# Tuning a nanobody against MliC

Target, the membrane-bound lysozyme inhibitor of c-type lysozyme (MliC) from Fulvimonas soli: MSAARRMPRGAALLAAVFAIAGCRHRASLEMTPSNFSECGGPNVVAHVKWRASDNPDDPISIYVSSVGQPPKLWYTGAHSGELDTGPWMSDGATLLLQDARGKVLARRTMTSTDCPPGAPVAGH

Starting nanobody: EVQLVESGGGLVQTGDSLRLSCAASGSTIGFAPAAWFRQAPGKQRELVARVGFMDSTDYADFAKVRFTISRDTAKQTVYLQMSSLRPEDTAVYYCAVVKRGRVYWGQGTQVTVSS

The site spans target strand residues, including Val64, Lys72 and Trp74, and loop residues, including Glu38, Pro42, Asn43, Ser66 to Pro70 and Trp88. Numbering runs sequentially along each chain rather than following an antibody scheme.

All structures and binding outcomes here are computed, and none comes from an experiment. Each step makes swaps in the parent sequence, the best nanobody so far.

## Step 1

Problem: Real talk, is p.Gly52Asp/p.Arg100Ile bad news for binding?

Solution: Yes, predicted binding suffers badly, and no reliable pose emerges. In the parent's CDR3, Arg100 forms salt bridges with target Glu38 and Asp114, which isoleucine cannot do. In CDR2, Gly52 hydrogen-bonds through its backbone to target Gln69, where aspartate may be cramped. Either swap could be responsible.

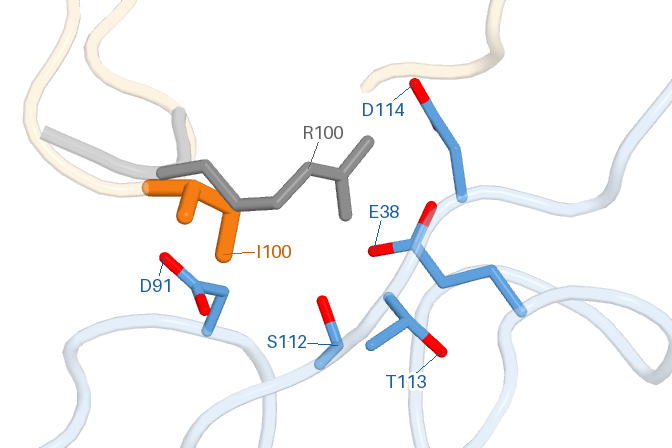
The p.Arg100Ile variant is laid onto the parent's pose near target Glu38 and Asp114, with the old side chain gray, the new one orange and target residues blue. Throughout, dashed lines are the polar contacts of just the one model drawn; the text counts only contacts that most of the models share.

## Step 2

Problem: I hope you don't mind my asking, but does p.Gly52Ser/p.Asp58Gly reduce the binder's hold on the target?

Solution: Yes, the modelled hold is greatly reduced, and the pose is uncertain. Binder Asp58 only grazes target Gln69, while Gly52 bonds to it. Adding a side chain at 52 or flexibility at 58 could unsettle CDR2.

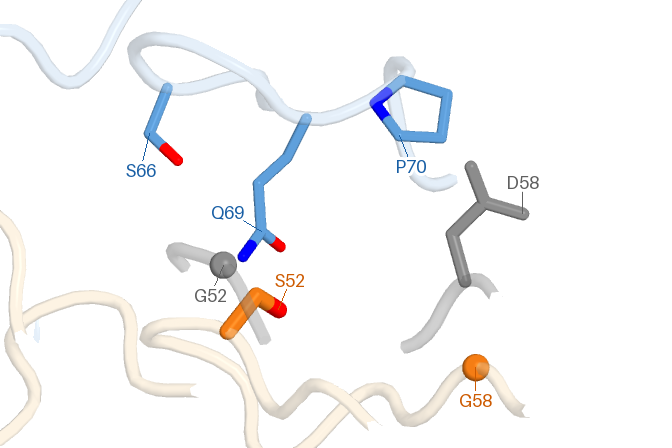
The p.Gly52Ser/p.Asp58Gly swaps appear with target Ser66, Gln69 and Pro70.

## Step 3

Problem: Will the target be bound less tightly after p.Met54Tyr/p.Ser56Thr?

Solution: Yes, less tightly by prediction, with no dependable pose. The parent's flexible Met54 nestles against target Val64, Lys72, Trp74 and Trp88, where a rigid ring may fit poorly. Threonine adds a branch where Ser56 hydrogen-bonds to target Gln69. The effects cannot be separated.

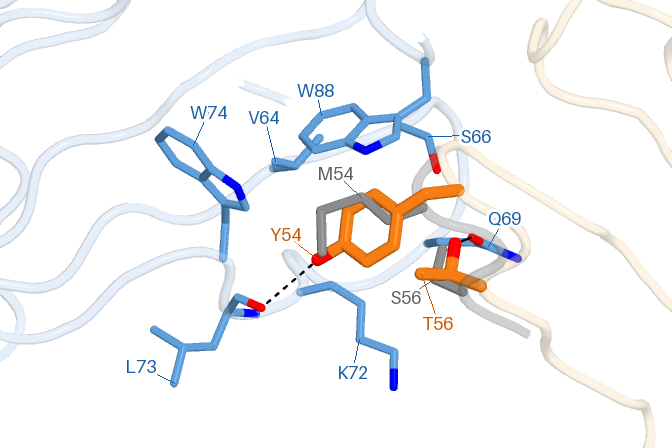
The p.Met54Tyr/p.Ser56Thr swaps appear with target Val64, Gln69, Lys72, Trp74 and Trp88.

## Step 4

Problem: Real talk, is p.Phe31Asn bad news for binding?

Solution: Yes, computed binding suffers, and the placement becomes unclear. In CDR1, Phe31 rests against target Asn43 and Trp88. Small, polar asparagine probably cannot replace the ring's hydrophobic contact with the tryptophan.

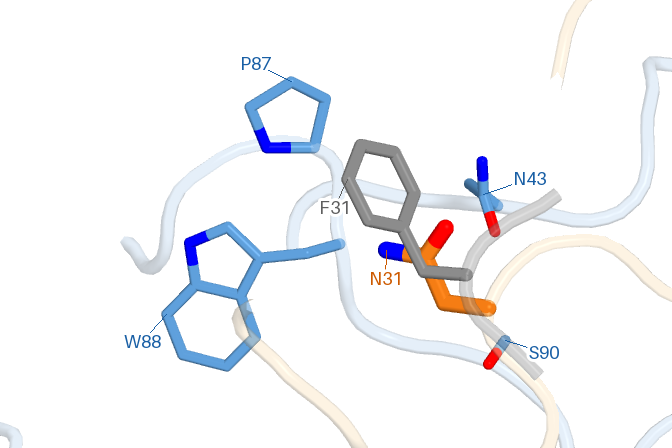
The p.Phe31Asn swap appears with target Asn43, Pro87 and Trp88.

## Step 5

Problem: If you don't mind my asking, does p.Ile29Leu/p.Arg100Ser reduce the hold?

Solution: Yes, the predicted hold is much reduced, with no trustworthy pose. Binder Ile29 merely brushes target Pro42, whereas serine at 100 gives up the reach and charge that engage target Glu38 and Asp114. Losing arginine is the likelier cause, though that is not tested alone.

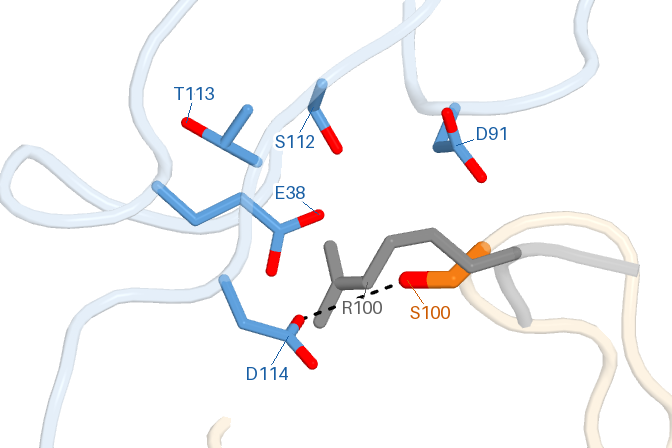
The p.Arg100Ser swap appears with target Glu38, Asp91 and Asp114.

## Step 6

Problem: Will the target be bound less tightly after p.Phe31Leu/p.Phe53Trp?

Solution: Yes, less tightly in the model, which settles on no clear pose. Leucine removes the binder's ring beside target Trp88. Tryptophan may overfill the space that binder Phe53 occupies against target Val64, Ser66, Ser90, Gly92 and Ala93. Either could matter.

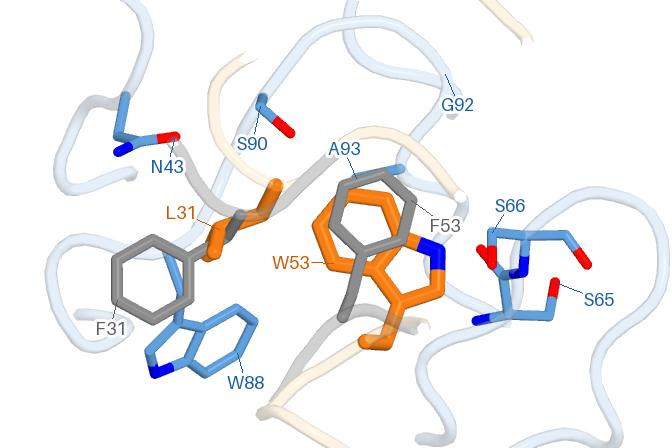
The p.Phe31Leu/p.Phe53Trp swaps appear with target Asn43, Ser66, Trp88 and Ala93.

## Step 7

Problem: Real talk, is p.Arg50Leu/p.Met54Tyr bad news for binding?

Solution: Yes, expected binding suffers, and the pose is unresolved. In CDR2, Arg50 hydrogen-bonds to the backbone of target Gly68, which leucine's side chain cannot do. Binder Tyr54 features in a second loss, again alongside another swap, so its role stays unproven.

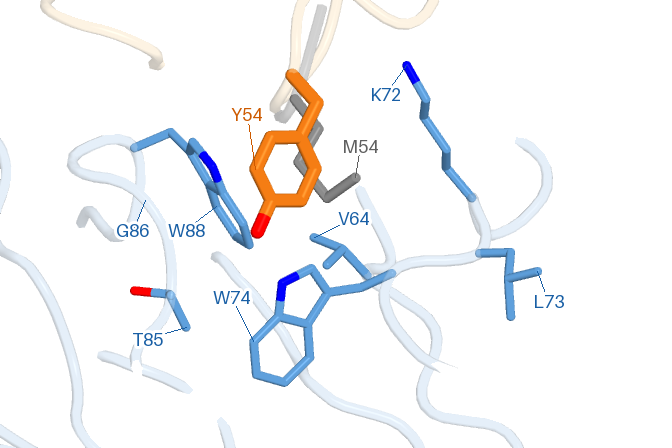
The p.Met54Tyr variant is laid onto the parent's pose near target Val64, Lys72, Trp74 and Trp88.

## Step 8

Problem: May I ask whether p.Phe53Met/p.Ser56Gln reduces the hold?

Solution: No, the predicted hold becomes firmer, and this becomes the parent sequence. Binder Met53 keeps target Val64 and Ala93 and reaches Trp88, giving up contacts with Ser66, Ser90 and Gly92. Binder Gln56 stays against target Lys72 but lacks serine's bond to Gln69.

Elsewhere, binder Phe31, Pro33 and Val98 gain packing on target Pro87, Gln69 and Val67, respectively. Binder Met54 and Arg100 each lose a backbone hydrogen bond, and Arg100 its salt bridge to target Asp114. Better nonpolar fit may outweigh those losses, but neither swap can take sole credit.

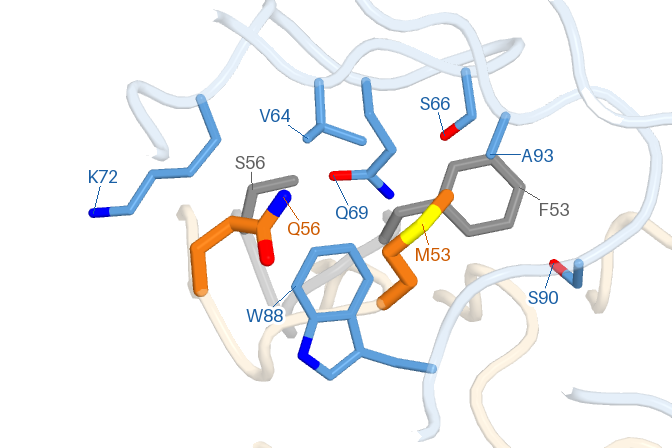
The p.Phe53Met/p.Ser56Gln swaps appear with target Val64, Gln69, Lys72, Trp88 and Ala93.

## Step 9

Problem: Will the target be bound less tightly after p.Gly26Asn/p.Val51Met?

Solution: Yes, far less tightly by prediction. Binder position 26 has no lasting target contact either way. The parent's Val51 makes a backbone hydrogen bond to target Gln69, which Met51 only skims, and binder Arg100 stops packing on target Thr113. A shifted CDR2 backbone is one possible cause.

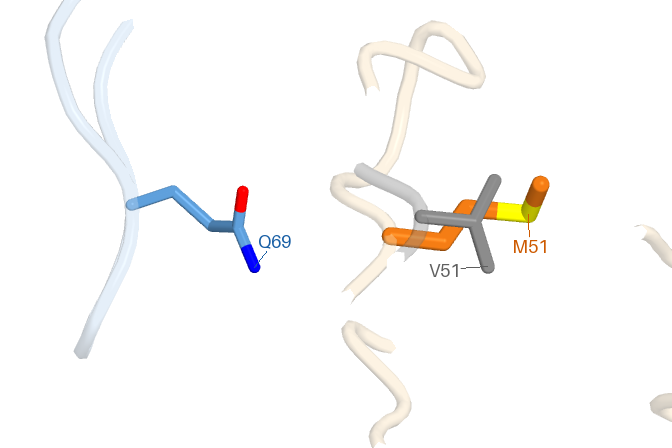
The p.Val51Met swap appears with target Gln69.

## Step 10

Problem: Real talk, is p.Gly26Thr/p.Thr28Ile bad news for binding?

Solution: Yes, modelled binding suffers heavily, leaving no credible pose. Binder Thr28 lies against target Pro42, a reasonable partner for isoleucine, and Gly26 has no stable contact. The contacts do not explain the loss, though CDR1 may need glycine's flexibility.

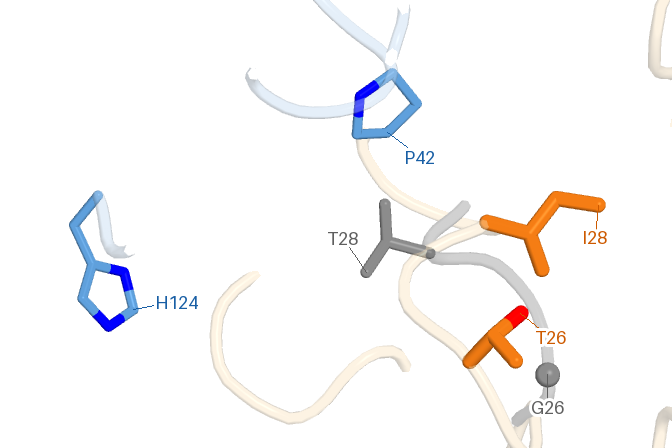
The p.Gly26Thr/p.Thr28Ile swaps appear with target Pro42 and His124.

## Step 11

Problem: I hope you don't mind my asking, but does p.Arg50His reduce the hold?

Solution: No, the computed hold becomes firmer, making this the parent sequence. Binder His50 keeps the hydrogen bond to the target's Gly68 backbone while dropping arginine's packing on Gln69. Binder Pro33 now meets Gly68, and Met53 gains packing and a backbone bond with Gln69, although Arg100 loses target Thr113. A more compact hydrogen-bonding residue may let this target loop settle closer.

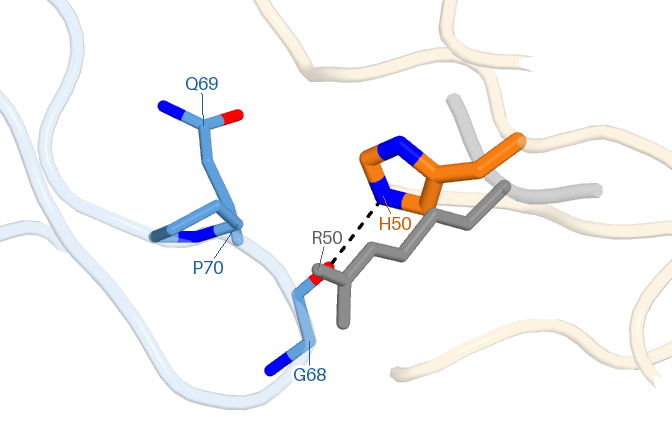
The p.Arg50His swap appears with target Gly68, Gln69 and Pro70.

## Step 12

Problem: Will the target be bound less tightly after p.Met53Asn/p.Gln56Glu?

Solution: Yes, much less tightly in the model. Binder Asn53 hydrogen-bonds to target Ser66, Ser90 and the Trp88 backbone, but abandons Val64, Gln69 and Ala93. Binder Glu56 still touches target Lys72, without the Gln69 bond that Gln56 makes in the current parent. Binder Pro33 and His50 also lose target Gly68. New polar bonds seem not to repay these losses, though the swaps share the blame.

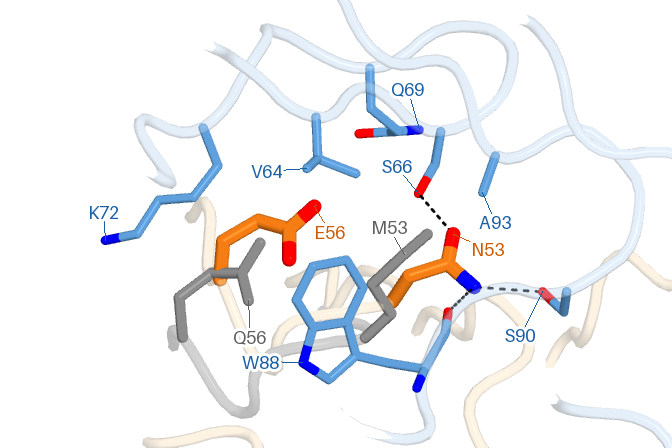
The p.Met53Asn/p.Gln56Glu swaps appear with target Val64, Ser66, Gln69, Lys72 and Trp88.

## Step 13

Problem: Real talk, is p.Gly52Arg/p.Gly101Arg bad news for binding?

Solution: Yes, predicted binding suffers severely, and no firm pose is found. Binder Gly52 and Gly101 lightly touch target Gln69 and Val67, respectively. Long, charged side chains could crowd that target loop or distort the binder's own loops.

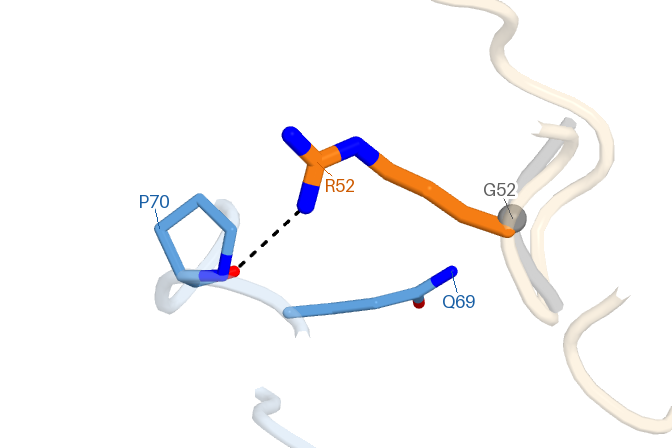
The p.Gly52Arg swap appears with target Gln69 and Pro70.

## Step 14

Problem: If I may ask, does p.Gln56Thr reduce the hold?

Solution: Yes, the expected hold is sharply reduced, and the pose is doubtful. Binder Gln56 bonds to target Gln69 and leans on Lys72. Serine makes both contacts in the starting design, so threonine's branching is a likelier problem than its shortness.

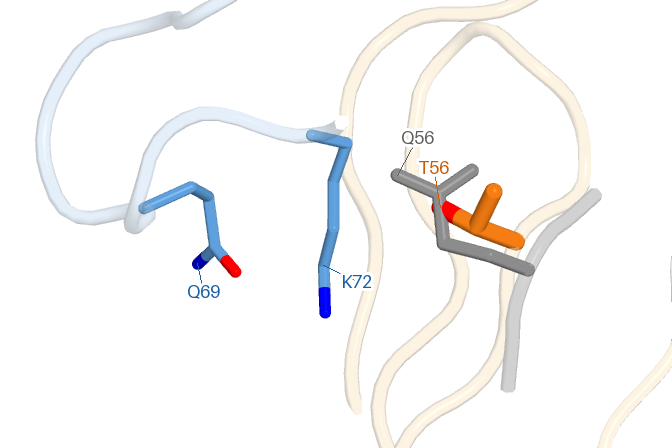
The p.Gln56Thr swap appears with target Gln69 and Lys72.

## Step 15

Problem: Will the target be bound less tightly after p.Val98Ile?

Solution: Yes, far less tightly as computed. In CDR3, Val98 touches target Val67 and Gly68, but Ile98 keeps only Val67. Binder Pro33 loses Gly68, His50 switches its bond from Gly68 to Gln69, and Met53 loses its backbone bond to Gln69. Binder Arg100 regains target Thr113, but the extra carbon at 98 may nudge the Gly68 loop out of place.

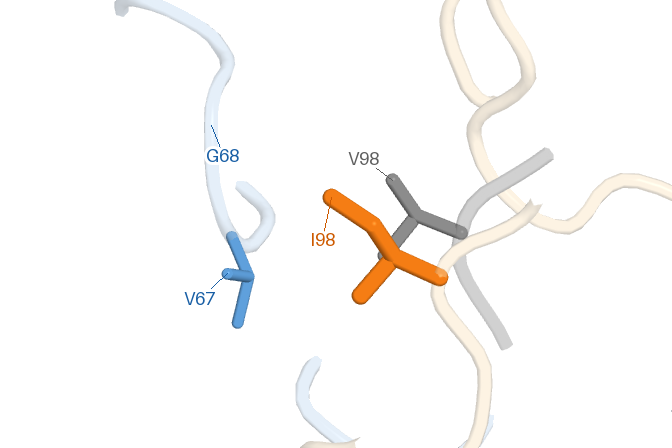
The p.Val98Ile swap appears with target Val67 and Gly68.

## Step 16

Problem: Real talk, is p.Gly30Asp/p.His50Ser bad news for binding?

Solution: Yes, modelled binding suffers greatly, with no convincing pose. Serine may be too short to keep binder His50's bond to target Gly68. Aspartate adds bulk and charge where binder Gly30 skims target Pro42 and Asn43. Either could account for it.

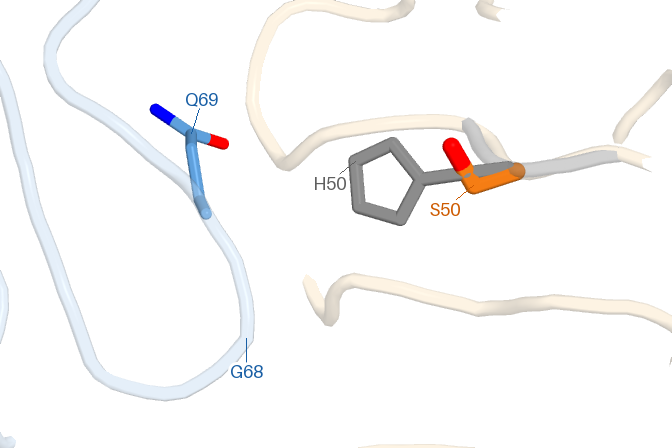
The p.His50Ser variant is laid onto the parent's pose near target Gly68 and Gln69.

## Step 17

Problem: I hope you don't mind my asking, but does p.Gly52Arg alone reduce the hold?

Solution: Yes, the predicted hold is drastically reduced, and the pose is unreliable. This swap is enough for a large loss without its partner from step 13. Binder Gly52 only grazes target Gln69, so its value probably lies in its small size or backbone freedom, consistent with steps 1 and 2.

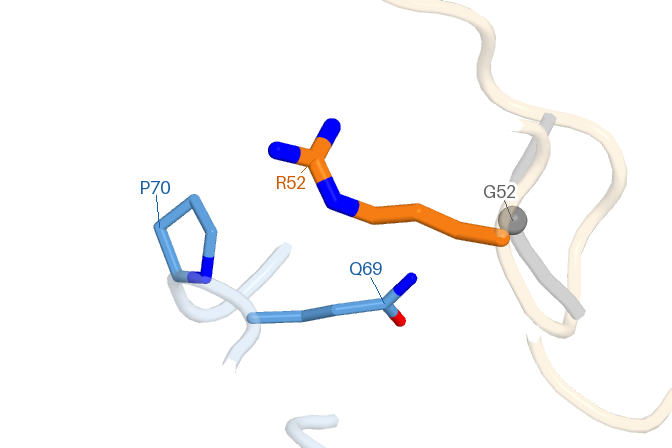
The p.Gly52Arg swap appears with target Gln69 and Pro70.

## Step 18

Problem: Will the target be bound less tightly after p.Thr28Leu/p.Gln56Asp?

Solution: No, more tightly by prediction, and both swaps are kept. Binder Leu28 still lies against target Pro42, and Asp56 retains the Gln69 bond and Lys72 packing. The contacts are unchanged and do not explain the gain. Leucine may suit the nonpolar proline, or aspartate the positive lysine, although no salt bridge is modelled there.

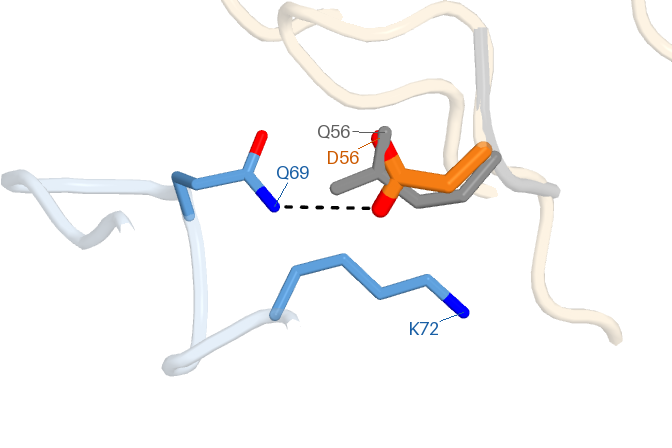
The p.Gln56Asp swap appears with target Gln69 and Lys72.

## What does this target want from a binder?

The best design carries p.Thr28Leu/p.Arg50His/p.Phe53Met/p.Ser56Asp. Its predicted binding is far better than the starting design's, and its interface is modelled with confidence.

Final nanobody: EVQLVESGGGLVQTGDSLRLSCAASGSLIGFAPAAWFRQAPGKQRELVAHVGMMDDTDYADFAKVRFTISRDTAKQTVYLQMSSLRPEDTAVYYCAVVKRGRVYWGQGTQVTVSS

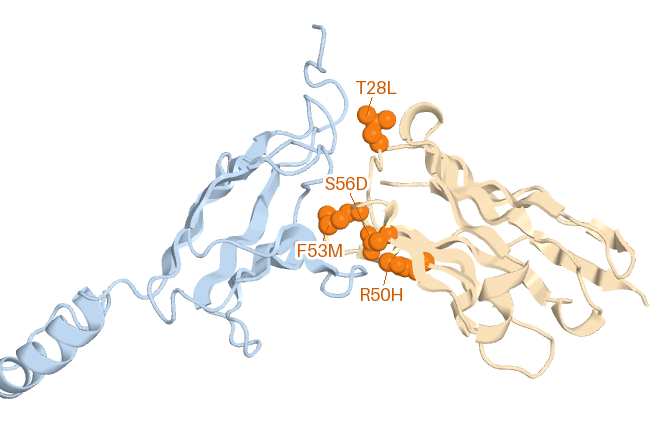
The final complex shows the target in pale blue, the binder in pale orange and the side chains changed from the start as orange spheres.

The predictions favor hydrophobic coverage around target Val64 and Trp88, supplied by aromatic Phe31 and flexible Met53 and Met54, with binder Leu28 on target Pro42. Along target Val67 to Gln69 they favor a close fit from binder Pro33, Val98 and His50, whose compact ring bonds to the Gly68 backbone.

At binder position 56 they favor a polar residue without threonine's branch, such as aspartate, facing target Gln69 and Lys72. The target's acidic patch appears to want positive charge: binder Lys99 pairs with Glu38, and Arg100 with Glu38 and Asp91.

The clearest things to avoid, each predicted to weaken binding on its own, are Asn31, Arg52, Thr56 and Ile98 in the binder. Paired swaps give weaker grounds for keeping Gly26, Val51, Met54 and Arg100, and for avoiding a polar residue at 53.